Editing a nanobody against ThiS

The target is the bacterial sulfur carrier protein ThiS: MIALQVNGRRVELAGPTPLIAYLETLGVSPRAVAVEHNGVIIDRSHYEEAELDEGDVVEIVRMVGGG

The starting nanobody, numbered sequentially along its chain: EVQLQASGGGLVQAGGSLRLSCAASRSIENIPWHGWYRQAPGKQRELVASIFRSGSTDYPDSVKGRFAISRDNAENTVYLQMNSLKPEDTAVYYCNTVTDDEDEFWGQGTQVTVSS

Here is the predicted structure of the unmutated complex.
Amino acid sequence: MIALQVNGRRVELAGPTPLIAYLETLGVSPRAVAVEHNGVIIDRSHYEEAELDEGDVVEIVRMVGGG
Amino acid sequence: EVQLQASGGGLVQAGGSLRLSCAASRSIENIPWHGWYRQAPGKQRELVASIFRSGSTDYPDSVKGRFAISRDNAENTVYLQMNSLKPEDTAVYYCNTVTDDEDEFWGQGTQVTVSS
């Protein structure tokens, strides 16, 4: 089990989790979100390399109307 | 629940500047994300500036280098500084926030009109 912060809330996951897989569990399209991981905005082209792990701070924002 | 009030729009000549304000009804210090969108008639709403709780900002290429988003936690206000305005920037501008509860809140639009 790992524990991290997502949008200011504690989240527990079974283990290190690819960002893309996490977004799928939320039911949101990677093209429809903005992500900041540990203080760094992740460019969408790099989502496939990003992994959520113990102690991470993640902000995931659903972008209404953001094409 | 957050109420947002956008203001600062108006008519400006091409090459001019405007600063939009988005006043929040509560402290913005812990709000994870703020954004400014615009929508011209017949077009889809477009994100033109965003700022995360950490202070990190992002912009699309269409406004990068001309627009700057900032926030003032003491005044509970988010700003959009728009410089080197072009007629293509003419739109209704909306401010938006997403809270830790994943709720979205929108301000009323403010009209920006850039004359050639």

All structures and binding effects here are computed predictions, not measurements.

Does changing the binder's P to I at position 32 gain or lose affinity? It gains a great deal of predicted affinity. The proline in CDR1 only grazes target E59, whereas isoleucine rests against target N7, E59 and V61. Its branched hydrocarbon probably covers surface that proline leaves open, outweighing a lost contact between binder E104 and target V64. This variant becomes the parent, the best design so far and the base for further edits.

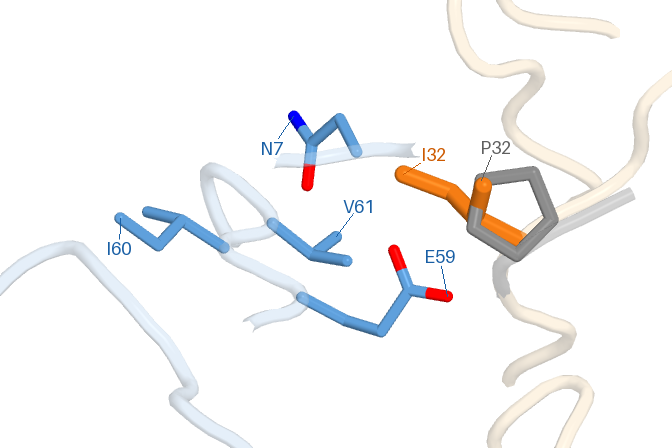
P to I at position 32 beside target N7, E59, I60 and V61, with the old side chain gray, the new one orange and the target's residues blue. The close-ups each come from a single predicted structure, whose polar contacts are dashed; the text goes by what most predictions agree on, which may be fewer bonds.

Do F to N at position 52, D to G at 58 and V to I at 98 retain, exceed or fall short of the parent's binding? They fall far short in the prediction, with no reliable bound structure. In the parent, F52 in CDR2 lies across target A34, V35, E36, I41 and E59, D58 skims target I41, and V98 in CDR3 meets target V61. Losing the broad aromatic ring is a plausible cause, though the edits are not separated.

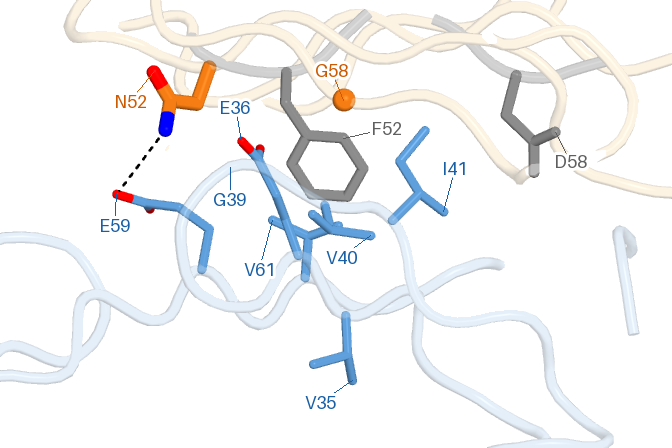
F to N at position 52 and D to G at 58, near target V35, E36, I41, E59 and V61.

How do R to Y at position 53, V to L at 98 and E to V at 104 look for binding? Very poor: predicted binding deteriorates sharply, and the placement is uncertain. Tyrosine cannot reproduce the salt bridge from R53 in CDR2 to target E59. The other edits alter the contact with target V61 and a faint one with target V64, so they may share the blame.

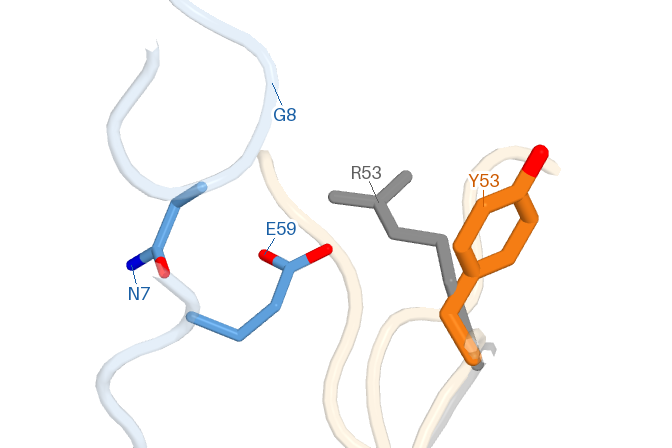
R to Y at position 53, with the variant laid onto the parent's pose, near target N7, G8 and E59.

Is it true that D to W at position 100 leaves binding unaffected? No, predicted binding drops steeply. This CDR3 aspartate only brushes target N7 and R9, while tryptophan presses on target N7 and G8 and hydrogen bonds to target E59. The added contacts do not explain the loss, though a bulky ring may be awkward to accommodate here.

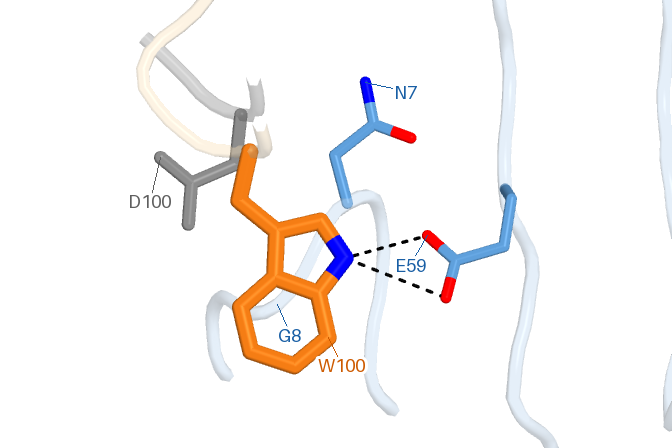
D to W at position 100, near target N7, G8 and E59.

I need a binder at least as good as the parent. Does D to R at position 101 clear that bar? Yes, its predicted binding about matches, although the parent stays. The CDR3 aspartate hardly reaches target R9, and arginine brings a like charge close to it. The lack of a clear penalty suggests that these side chains can turn toward water.

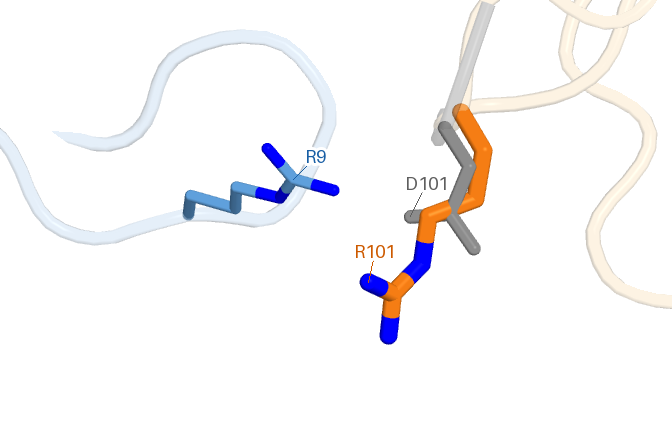
D to R at position 101, near target R9.

Does R to S at position 53 strengthen the binder's hold? No, the modelled hold gets much weaker. Arginine forms a salt bridge with target E59, which the short, neutral serine scarcely reaches. As this edit comes alone, it is good evidence that the long, positive side chain matters.

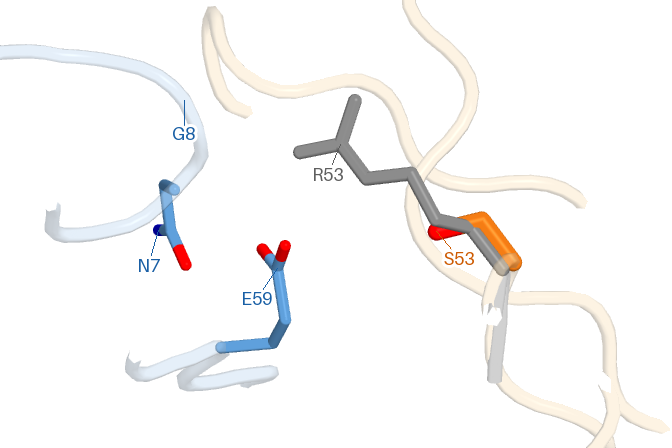
R to S at position 53, near target N7, G8 and E59.

Does the variant with D to G at position 100, D to S at 101 and E to D at 104 gain or lose affinity? It gains predicted affinity and becomes the parent. Position 100 stays in faint contact with target N7 and R9, while 101 and 104 give up marginal contacts with target R9 and V64. Elsewhere, binder N30 gains a hydrogen bond to the backbone of target N7. A trimmer, less acidic CDR3 may let CDR1 settle, but no single edit can be credited.

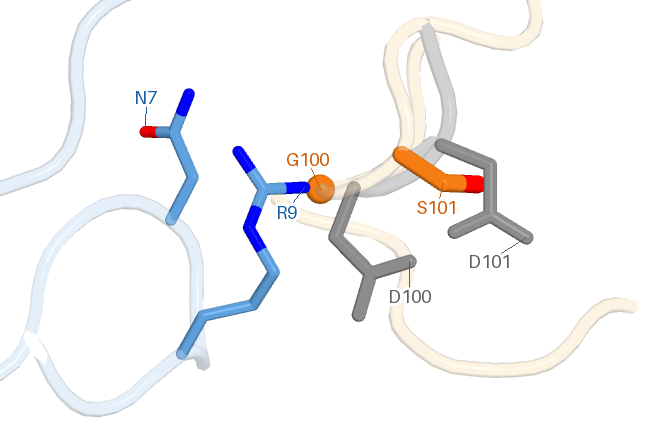
D to G at position 100 and D to S at 101, near target N7 and R9.

Do T to I at position 57 and E to P at 102 retain, exceed or fall short of the parent's binding? They exceed it in the prediction, and both are carried forward in the new parent. Position 57 in CDR2 only skims target I41 before and after, and proline in CDR3 gives up the glutamate's slight contact with target R62. The contacts do not explain the gain; one possibility is that the loops hold their shapes better.

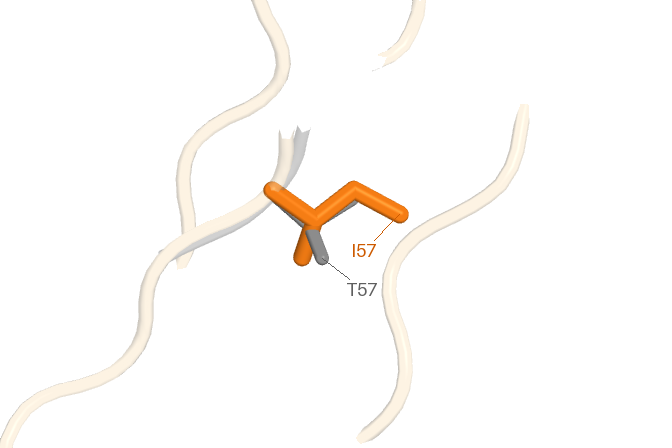
T to I at position 57, with no target residue close enough to be drawn.

How do I to F at position 32 and S to Y at 56 look for binding? Very poor: predicted binding falls heavily, and no dependable complex emerges. In the parent, I32 fits against target N7, E59 and V61, while S56 in CDR2 hydrogen bonds to target E36 and the backbone of target G39 and leans on target I41. Either aromatic ring could be too large for its site.

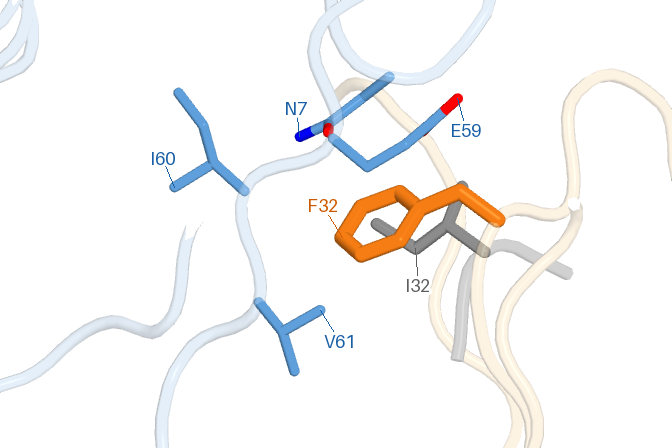
I to F at position 32, near target N7, E59, I60 and V61.

Is it true that S to Q at position 56, V to Y at 98 and G to D at 100 leave binding unaffected? No, predicted binding drops. Glutamine touches target G39 and I41 but loses both of serine's hydrogen bonds. Tyrosine extends from target V61 to R62, aspartate gains hydrogen bonds to target N7 and R9 and a salt bridge with the latter, and binder W33 picks up target M63. However, binder N30 loses its bond to target N7, and binder I32 leaves target V61. The new contacts apparently fail to repay the losses in CDR1 and CDR2.

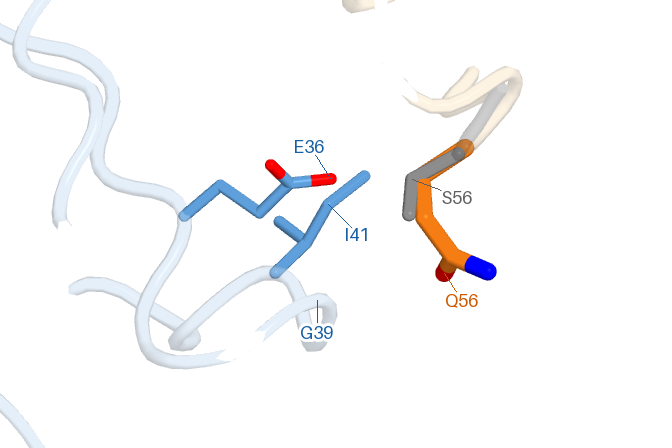
S to Q at position 56, near target E36, G39 and I41.

Do I to V at position 32, S to A at 56 and D to F at 58 give a binder at least as good as the parent? No, its predicted binding falls short. Valine keeps target N7 and E59 but no longer reaches V61. Alanine keeps target I41 but has no hydroxyl to bond with target E36 or G39. Phenylalanine, like aspartate, only grazes target I41. Either shortened side chain could account for the loss.

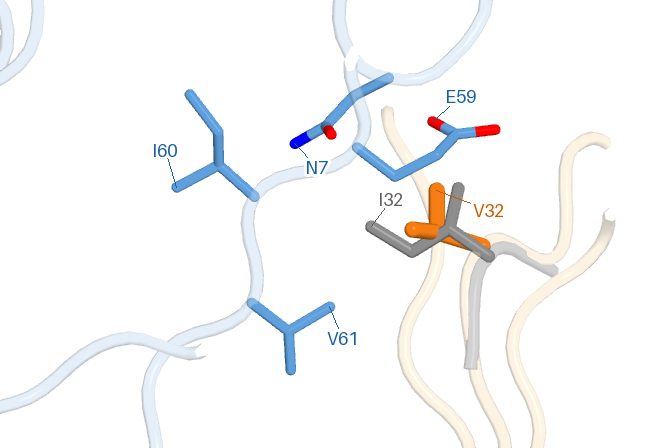
I to V at position 32, near target N7, E59, I60 and V61.

Do I to M at position 57 and D to I at 58 strengthen the binder's hold? No, it is predicted to weaken. Position 57 remains at the fringe of target I41, while isoleucine at 58 now sits firmly against that residue. The contacts leave the decline unexplained, and added hydrophobic contact is evidently no guarantee of improvement.

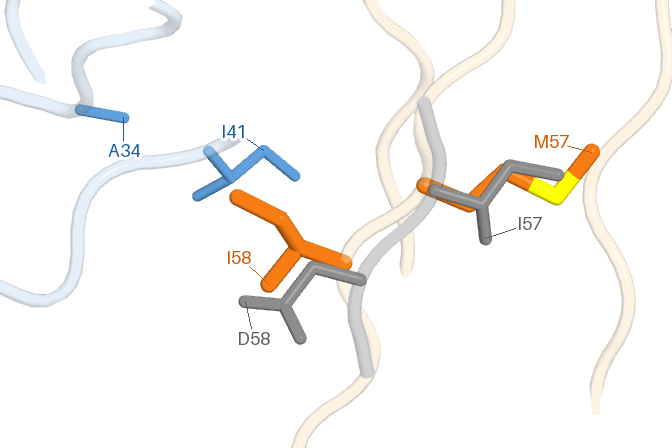
D to I at position 58 and I to M at 57, near target A34 and I41.

Does the variant with I to Q at position 32 and S to G at 101 gain or lose affinity? It loses much of its predicted affinity. Glutamine keeps target V61 and hydrogen bonds to target N7, E59 and the backbone of I60, while glycine drops a fleeting contact with target R9. Binder W33 and F52 gain target M63 and V61 respectively, but binder N30 loses its bond to target N7. Glutamine's new bonds may not repay the cost of shedding water, and glycine may also loosen CDR3.

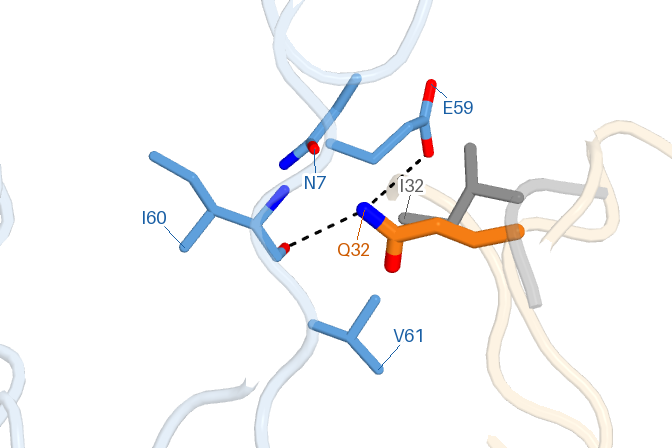
I to Q at position 32, near target N7, E59, I60 and V61.

Do S to F at position 56 and S to L at 101 retain, exceed or fall short of the parent's binding? They are predicted to fall far short. Phenylalanine still meets target I41 but forfeits the hydrogen bonds to target E36 and G39. Leucine rests on target I60 and R62, where serine only brushed target R9. The lost bonds are a likely cause, though the shift at 101 may contribute.

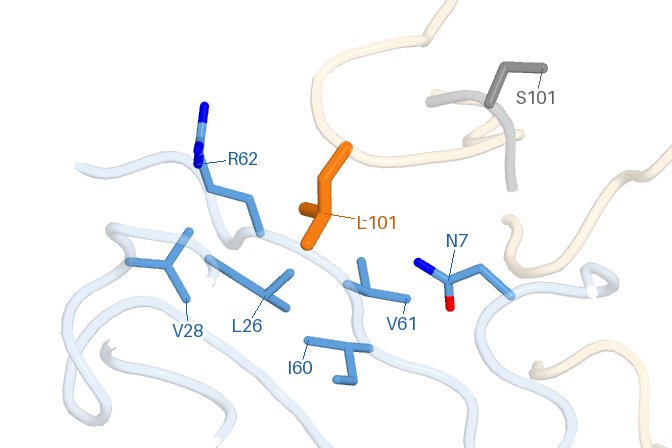
S to L at position 101, with the parent laid onto the new pose, near target N7, I60, V61 and R62.

How does S to Y at position 101 look for binding? Unremarkable, with predicted binding about unchanged, so the parent stays. Serine is barely within reach of target R9, and tyrosine finds no lasting partner. The ring probably points into solvent.

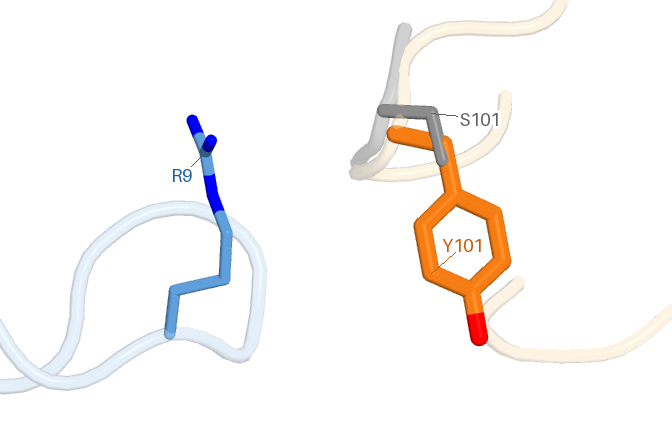
S to Y at position 101, near target R9.

Is it true that I to K at position 32 leaves binding unaffected? No, predicted binding drops sharply, and the binder cannot be placed with confidence. Lysine might seem a natural partner for target E59, but it replaces isoleucine's fit against that residue and target N7 and V61. The site appears to suit a compact hydrocarbon better than a long, charged chain.

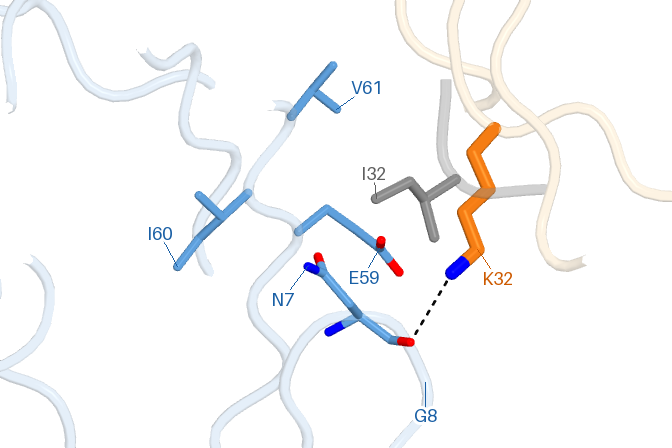
I to K at position 32, near target N7, E59, I60 and V61.

Do N to I at position 30 and I to E at 57 give a binder at least as good as the parent? No, it falls far short in the prediction. Asparagine in CDR1 hydrogen bonds to the backbone of target N7, while isoleucine has no polar group to offer and makes no stable contact. Position 57 still only skims target I41. The missing bond is the visible change, but the added negative charge could also hurt.

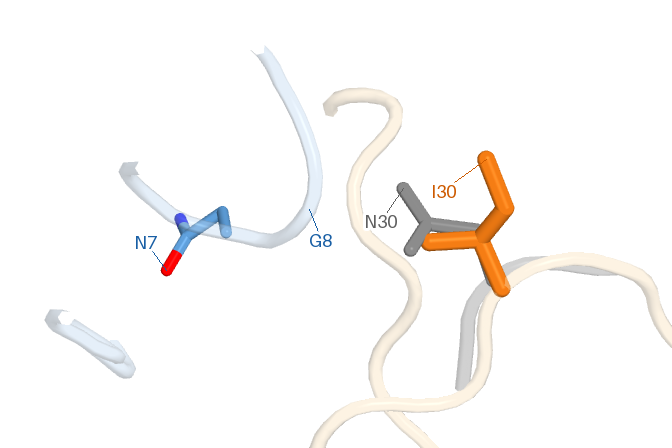
N to I at position 30, near target N7 and G8.

Do I to M at position 32 and R to Q at 53 strengthen the binder's hold? No, the computed hold is far weaker, with no trustworthy bound structure. Flexible methionine replaces the branched side chain against target N7, E59 and V61, and neutral glutamine cannot form the salt bridge to target E59. The earlier serine variant suggests that losing arginine could be enough.

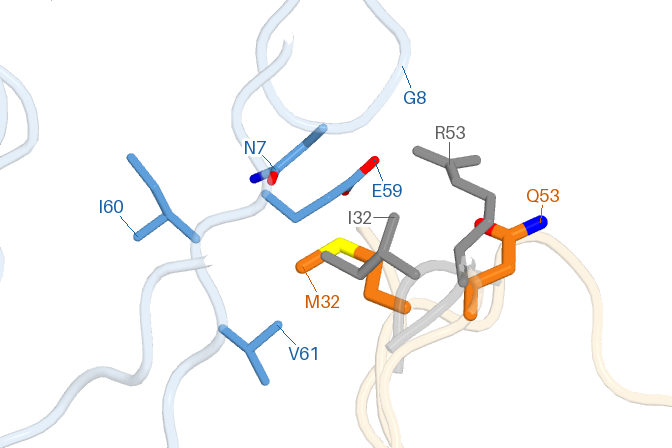
I to M at position 32 and R to Q at 53, near target N7, E59, I60 and V61.

The best design overall is: EVQLQASGGGLVQAGGSLRLSCAASRSIENIIWHGWYRQAPGKQRELVASIFRSGSIDYPDSVKGRFAISRDNAENTVYLQMNSLKPEDTAVYYCNTVTGSPDDFWGQGTQVTVSS

It carries P to I at position 32, T to I at 57, D to G at 100, D to S at 101, E to P at 102 and E to D at 104. Its interface is modelled with confidence, and its predicted binding is far better than the starting design's.

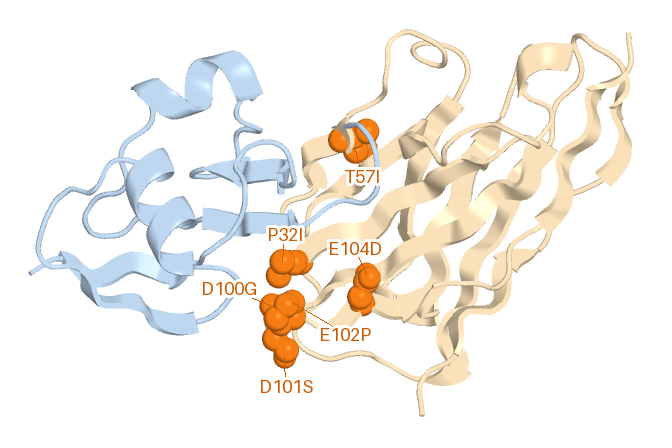
The whole final complex, with the target pale blue, the binder pale orange and the side chains that differ from the start as orange spheres.

What does this target want from a binder? The predictions favor isoleucine at binder position 32, against target N7, E59 and V61, and arginine at 53, paired with target E59. Single edits support both. With less direct evidence, they favor an aromatic ring at 52 over target A34, E36, I41 and E59, a small hydroxyl at 56 for target E36 and the G39 backbone, and asparagine at 30 for the target N7 backbone. Binder V98 meets target V61, and is only ever changed alongside other residues. Unedited binder residues complete the interface: S54 bonds to target E36, W33 covers target V61, and framework Y37 and W106 meet target V64, with Y37 also bonding to its backbone.

The predictions also favor a trimmed, less acidic CDR3, and isoleucine at 57 together with proline at 102, while position 101 tolerates arginine or tyrosine. They argue against lysine at 32, tryptophan at 100, giving up the charge at 53 or the hydroxyl at 56, and trading established CDR1 and CDR2 contacts for new ones elsewhere.